Q: The target is prefoldin subunit 4 from Steinernema: MATKKTVVTSADQAEINQFACLHMDTTEKKDELEKSASTLKSIGEAQDEMLLLDEEDMKSVPYKCGVIFIHCDEDNDEMGEMLEEDKDALESKVAELTEKISRNEKKMGDLKKVLYEKFGDNINLENNDD

The starting design is a 91-residue minibinder: GIDVDDLKEAIDILEDLKDDLDDLDDEDDDEEEELELEEFKSRYLNASKIYGNAVGDSALGKVDVKTMKKGSLRLAVKIFLFSVQMQLNNQ

Predicted structure:
């Protein structure tokens, strides 16, 4: 007795498409999360080093390198404030990405159960990147 | 346009340089450390040149590092790494 579907309805196709879209979005979000976390580490290390330097040694730091010209500040008090603002924004982004990934993975797990219930071995929703 | 591959290369150089600078003993000021510091300054300038090529600002290849001490170079590398990462993340 065959208990698994071999015919895909339009509703089934919508579920398969939703799984694929969630997988793509999750992969993109995980990449963004990794980059944001690395940047947060770098900003924290810069803040820590800044606290260790005296004013004389700070004068020799070229704070007008590339992207810093976008911030255009000569004063280390202003640089410290801008770094803290960027850190806060990145922390908010990391929290948002983490929550979205968690929600996506729950939805994908629920869809995976439904689709394997319907199709069994006729469908494959596994990939090696997970 | 911005050359993303050059941004990634600059980041790789700066990350390696940051790790090597963090490994230096803060109380070790001998002759061998001075030679290493000059090599680290050379690596910083190379990363700055690559970044300058990536964003179209040739002045970055001519940054003055002569007066930098160990702590100044550590901070400079960490700020530059953060700055390049922010540039890359905005691409």
């Amino acid at each position: 007795m065959a208990t698994k579907k071999t015919v895909v309805t339009s509703a089934d196709q919508a579920e398969i498409n939703q799984f694929a879209c969630l997988h793509m979005d999750t992969t993109e979000k995980k990449d963004e999360l990794e980059k944001s976390a690395s940047t947060l580490k770098s900003i924290g290390e810069a803040q820590d080093e800044m606290l260790l330097l005296d004013e004389e040694d700070m004068k020799s730091v070229p704070y007008k390198c590339g992207v810093i010209f976008i911030h255009c500040d000569e004063d280390n008090d202003e640089m410290g404030e801008m770094l803290e603002e960027d850190k806060d924004a990145l922390e908010s982004k990391v929290a948002e990405l983490t929550e979205k990934i968690s929600r996506n993975e729950k939805k994908m797990g629920d869809l995976k159960k439904v689709l394997y219930e319907k199709f069994g071995d006729n469908i494959n929703l596994e990939n090696n990147d997970d | 346009g911005i050359d993303v591959d050059d941004l990634k290369e600059a980041i790789d150089i700066l990350e390696d340089l940051k790790d090597d600078l963090d490994d230096l003993d803060d109380e070790d000021d001998d002759e061998e450390e001075e030679l290493e510091l000059e090599e680290f300054k050379s690596r910083y300038l190379n990363a700055s040149k690559i970044y300058g090529n990536a964003v179209g600002d040739s002045a970055l290849g001519k940054v003055d590092v002569k007066t930098m001490k160990k702590g100044s170079l550590r901070l400079a590398v960490k700020i530059f790494l953060f700055s390049v990462q922010m540039q890359l993340n905005n691409q």

How does it sit?

A: Its fourth helix lies along the target helix running from S38 to M50, while its middle section reaches the region around target P62. All structures and binding outcomes here are computed, not measured. Each mutant is compared with the template, the best design so far.

Q: Binder V63 touches target P62, and binder F82 touches target T39, I43, L83 and D86. Do V63I and F82L together impair binding?

A: Yes, predicted binding is impaired. I63 moves to target C65, and L82 reaches only target S42 and I43. Leucine may fill the site less well, but either replacement could be responsible.

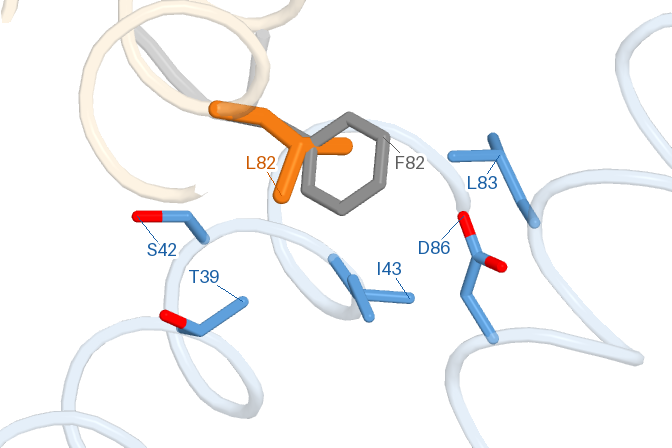
F82L beside target T39, I43, L83 and D86, with the old side chain gray, the new one orange and target residues blue. Here and below, any dashes link polar atoms that lie close in one sampled model; a bond that most other predictions lack is treated as absent in the text.

Q: Binder R74 rests against target E49, while binder K78 salt-bridges to it and touches target E45 and A46. Is R74Y with K78G an improvement?

A: No, it's a large predicted step backward, with no reliable pose. Removing positive charge beside these glutamates probably hurts, and glycine can weaken a helix.

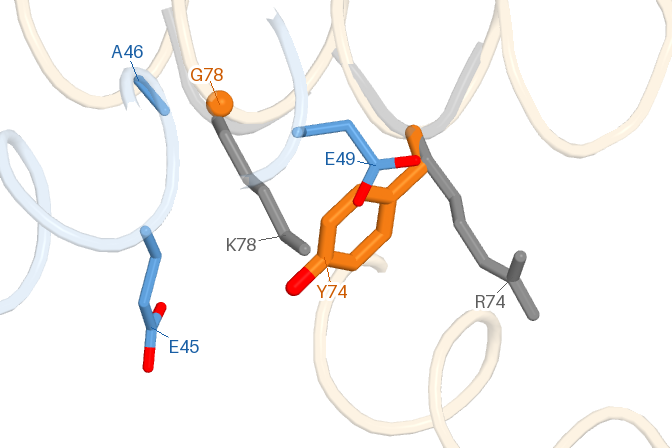
R74Y and K78G laid onto the template's pose, near target E45, A46 and E49.

Q: Binder D57 has no steady contact, and binder L75 nestles among target A46, E49, M50, L53, M58 and V61. Which way would D57S with L75E move binding?

A: Sharply downward in the prediction, leaving the placement uncertain. The likelier cause is putting a negative charge in a mostly hydrophobic pocket.

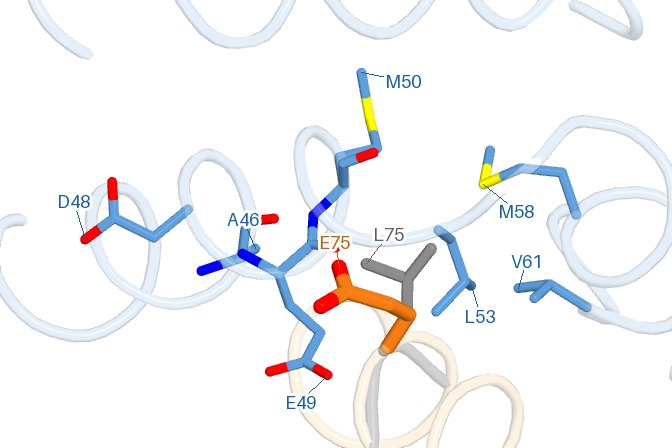
L75E laid onto the template's pose, among target E49, M50, L53 and M58.

Q: Binder K18 salt-bridges to target E45, near the like-charged target K41, and binder I79 touches target M79. Will K18M with I79V bind worse?

A: Yes, far worse by prediction, with no dependable pose. Losing the salt bridge or shrinking a hydrophobic contact could each contribute.

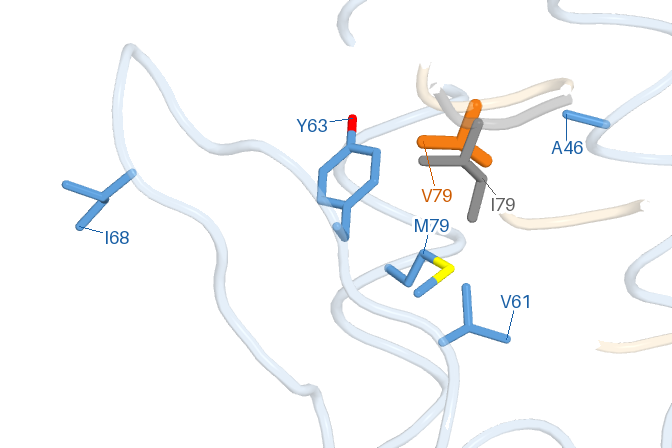
I79V near target V61, Y63 and M79.

Q: Binder V84 has no steady target contact. Should V84I be avoided?

A: Yes, predicted binding drops. I84 makes no steady contact either, so the contacts don't explain it.

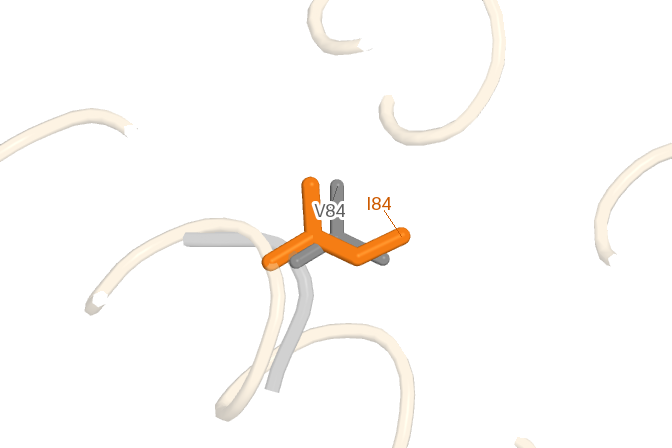
V84I, with no target residue close enough to draw.

Q: Binder I79 touches target M79, and binder S83 touches target V67. True or false: I79F with S83Q would favor binding.

A: True, as predicted, and this mutant becomes the template. Binder F79 lies against target Y63 and L83, while binder Q83 hydrogen-bonds to the backbone of target K64. The ring and glutamine's longer reach could both help.

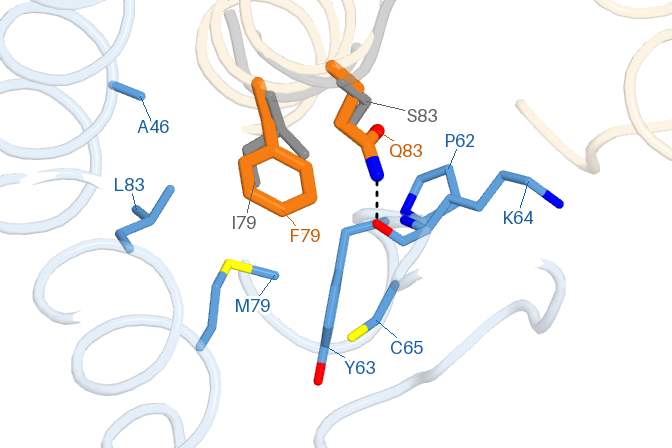
I79F and S83Q near target Y63, K64, M79 and L83.

Q: Binder F79 now touches target Y63 and L83, and binder F82 touches target T39, I43, L83 and D86. Does F79I with F82L impair binding?

A: No, predicted binding is left about intact, and the template stays. Binder I79 meets target Y63, M79 and L83, while L82 keeps only target I43. Neither ring seems essential here, hinting that Q83 matters to the earlier gain.

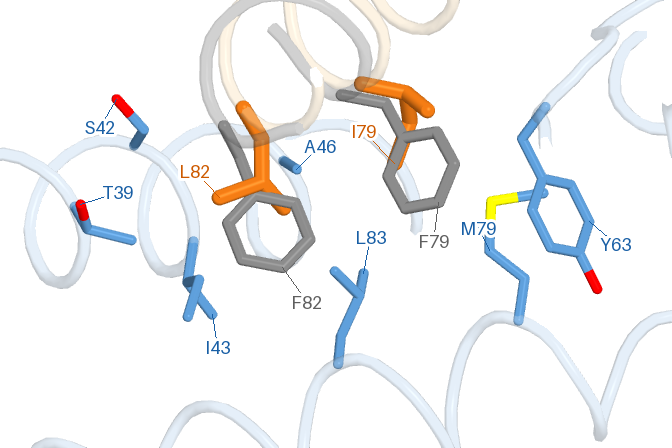
F79I and F82L near target I43, Y63, M79 and L83.

Q: Binder L75 fills its pocket, and binder Q83 bonds to the backbone of target K64. Is L75I with Q83N an improvement?

A: No, the prediction is much worse, and the pose shifts. I75 loses target A46, M58 and V61, while N83 trades the backbone bond for contact with target F69. Isoleucine's early branching may fit poorly, and asparagine may be too short.

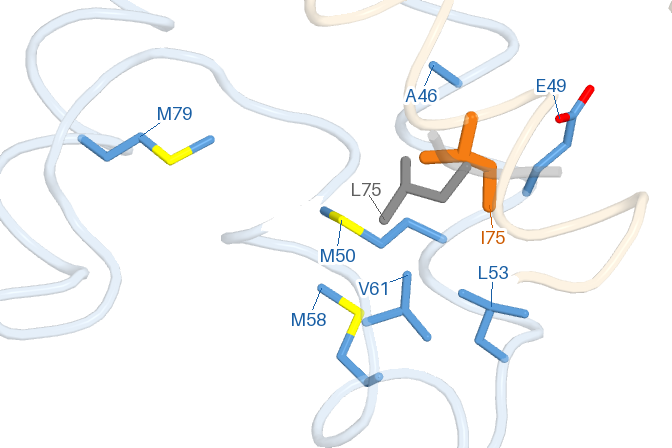
L75I among target A46, M50, L53, M58 and V61.

Q: Binder M68 touches target P62, and binder R74 touches target E49. In what direction, if any, would M68F with R74M move binding?

A: Steeply downward, says the prediction, and no pose is trustworthy. Lost charge near target E49 or a rigid ring beside target P62 might be the cause.

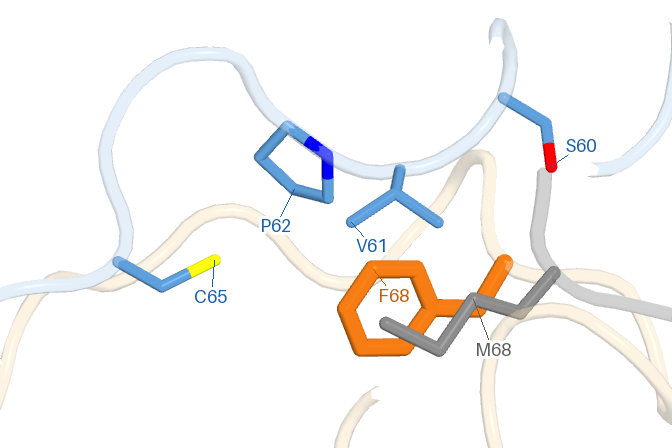
M68F near target S60, V61 and P62.

Q: In the template, binder L60 touches target F69, and binder F79 touches target Y63 and L83. Is L60I with F79W going to bind worse?

A: No, about equally in the model, so neither is kept. I60 moves to target G66, and W79 adds target M79 and M82. That site apparently has room for a larger ring, without evident benefit.

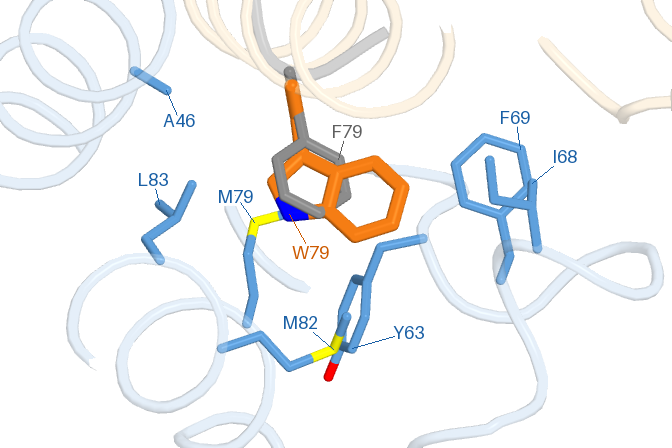
F79W near target Y63, M79, M82 and L83.

Q: Binder S48 makes no steady contact. Should S48L be avoided?

A: Yes, modelled binding falls, although L48 reaches target F69. The added hydrophobic contact doesn't explain the loss.

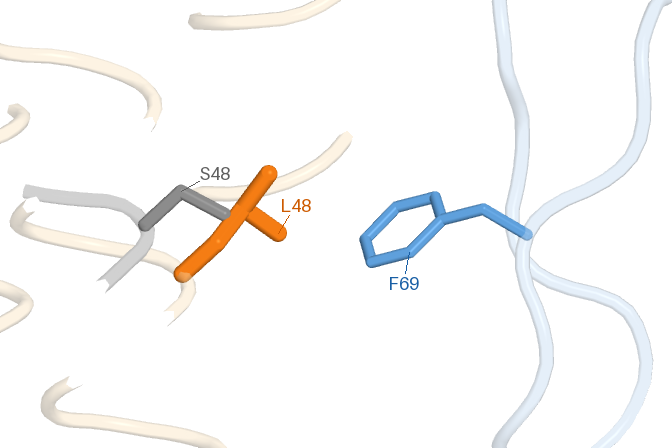
S48L beside target F69.

Q: Binder R74 lies against target E49, and binder F79 against target Y63 and L83. True or false: R74W with F79M would favor binding.

A: False; it is predicted to disfavor binding strongly, with no settled pose. Both a positive charge and the ring at binder position 79 are gone, and this mutant cannot separate their effects.

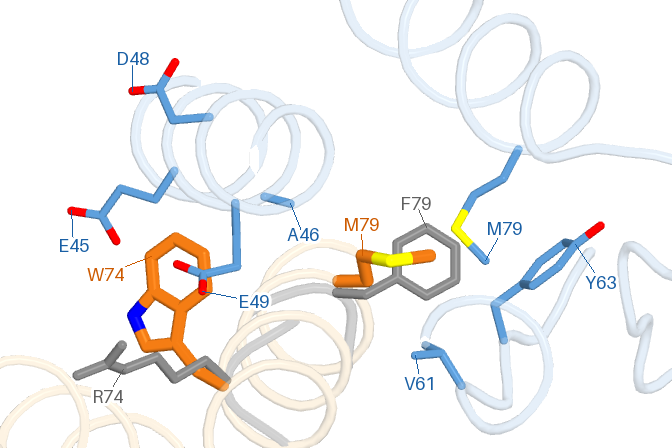
R74W and F79M laid onto the template's pose, near target E49, Y63 and M79.

Q: Does R74W alone, at that contact with target E49, impair binding?

A: Yes, predicted binding is severely impaired, again without a reliable pose. This replacement suffices, so the previous loss says little about F79M. Arginine's charge and flexibility probably suit this acidic patch better than a bulky neutral ring.

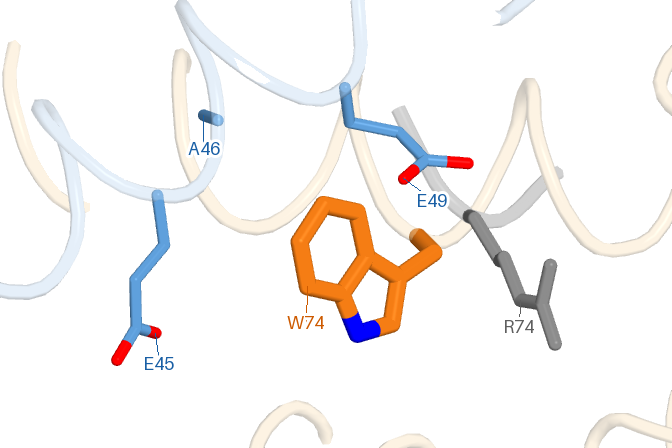
R74W near target E45, A46 and E49.

Q: Binder L81 only grazes target S42. Is L81H an improvement?

A: No, it's predicted to be on par, and the template stays. H81 hydrogen-bonds to target S42, perhaps gaining little over bonding with water.

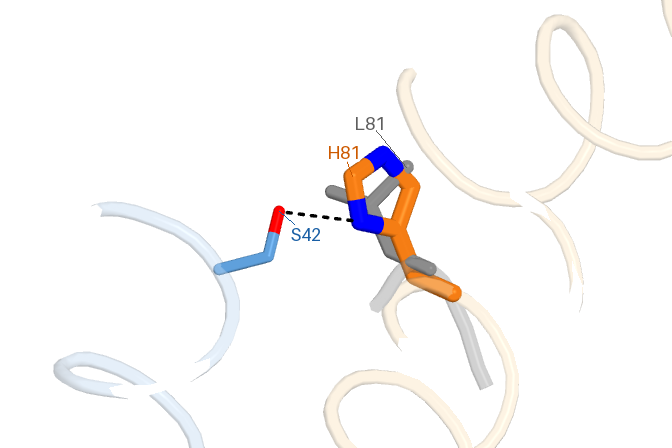
L81H beside target S42.

Q: In a binder loop, T67 brushes target S60 and K69 brushes target D57. Where would T67K with K69N move binding?

A: Upward in the prediction, making this the template. K67 still only skims target S60, but N69 hydrogen-bonds to target D57, while binder S72 loses its bond to that residue's backbone. The new bond may help, as may relocating the lysine; neither is isolated.

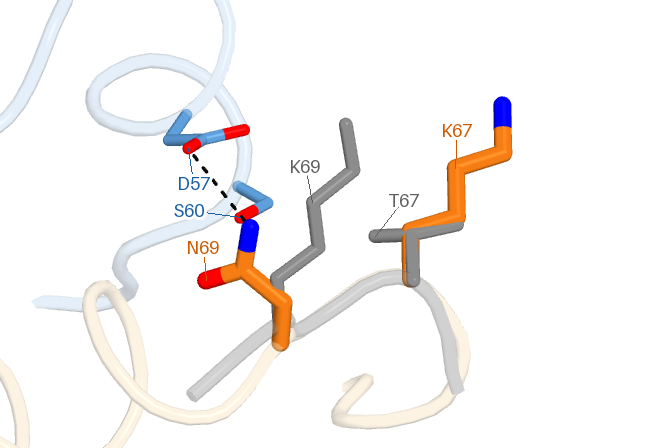
T67K and K69N near target D57 and S60.

Q: Binder F82 touches target I43, L83 and D86. Is F82Y going to bind worse?

A: No, it is expected to bind better and becomes the template. Y82 keeps those contacts, adds target S42, and hydrogen-bonds to target D86 and the backbone of target M82. The added hydroxyl likely satisfies polar groups at the site's edge while the ring preserves the packing.

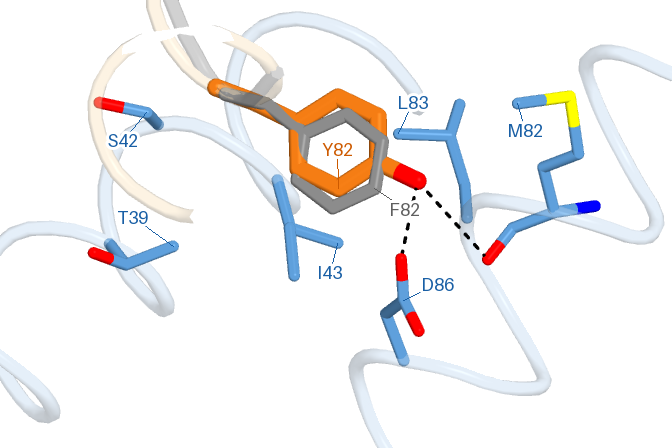
F82Y among target S42, I43, M82, L83 and D86.

Q: Binder Y51 rests on target K64, and binder D64 grazes target H71. Should Y51W with D64E be avoided?

A: Not necessarily; it's neutral in the prediction, and isn't kept. W51 still rests on target K64, and E64 only skims target P62 and H71. Similar chemistry seems to do a similar job.

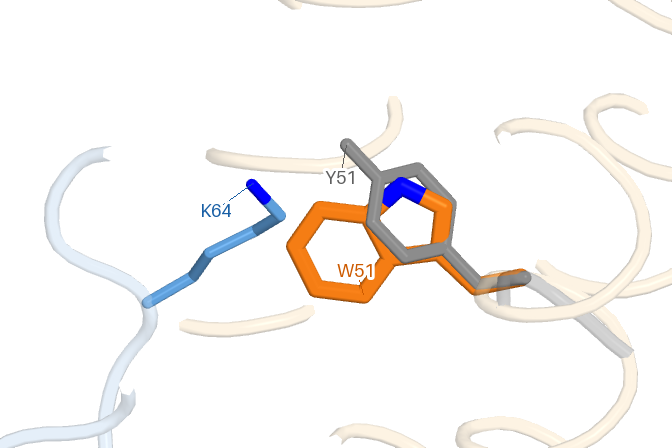
Y51W beside target K64.

Q: Binder R74 touches target E49, and binder L75 occupies the pocket, now including target M79. True or false: R74H with L75R would favor binding.

A: False; it is predicted to disfavor binding, and the pose shifts. H74 has no steady contact. R75 hydrogen-bonds to target Y63 but keeps only target E49 and L53 from the pocket, and several binder contacts with target P62 vanish. Moving the arginine along probably cannot make up for the lost hydrophobic fit.

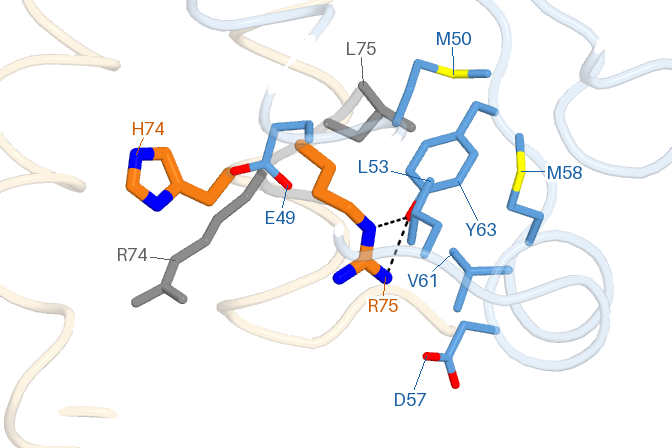
R74H and L75R near target E49, M50, L53 and Y63.

Q: Which design is best overall?

A: The one carrying T67K, K69N, I79F, F82Y and S83Q, predicted to bind far better than the start, with a confidently modelled interface.

Its sequence is: GIDVDDLKEAIDILEDLKDDLDDLDDEDDDEEEELELEEFKSRYLNASKIYGNAVGDSALGKVDVKKMNKGSLRLAVKFFLYQVQMQLNNQ

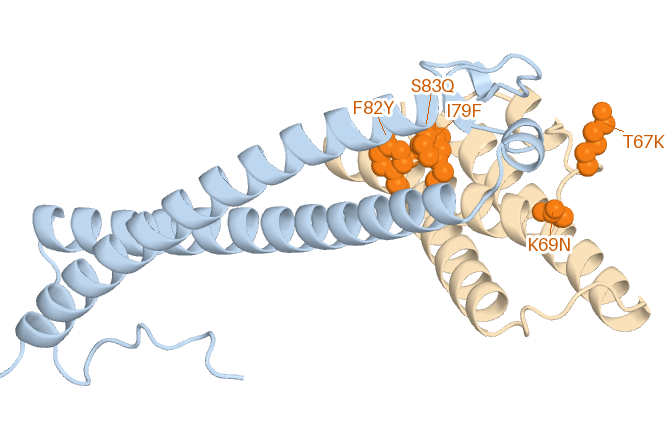
The final complex, with the target pale blue, the binder pale orange and side chains that differ from the start as orange spheres.

Q: What does this target want from a binder?

A: The predictions favor an interface carried by the fourth helix. Binder position 75 suits leucine, in the pocket lined by target M50, L53, M58 and V61. Binder R74 and K78 supply positive charge beside target E45 and E49, assisted by binder K18. Binder position 79 accepts a sizable hydrophobic side chain against target Y63 and L83, with isoleucine, phenylalanine and tryptophan all appearing in comparable designs.

They also favor well-placed hydrogen bonds. Binder Y82, bonding to target D86, is the clearest case. Binder Q83 reaching the backbone of target K64 and binder N69 reaching target D57 are also favored, though each arrives with another replacement.

The predictions argue against replacing binder R74, and against glutamate, arginine or isoleucine at binder position 75, though those three appear only in paired replacements. They also disfavor V84I and S48L, so extra hydrophobic bulk is no guarantee of better predicted binding.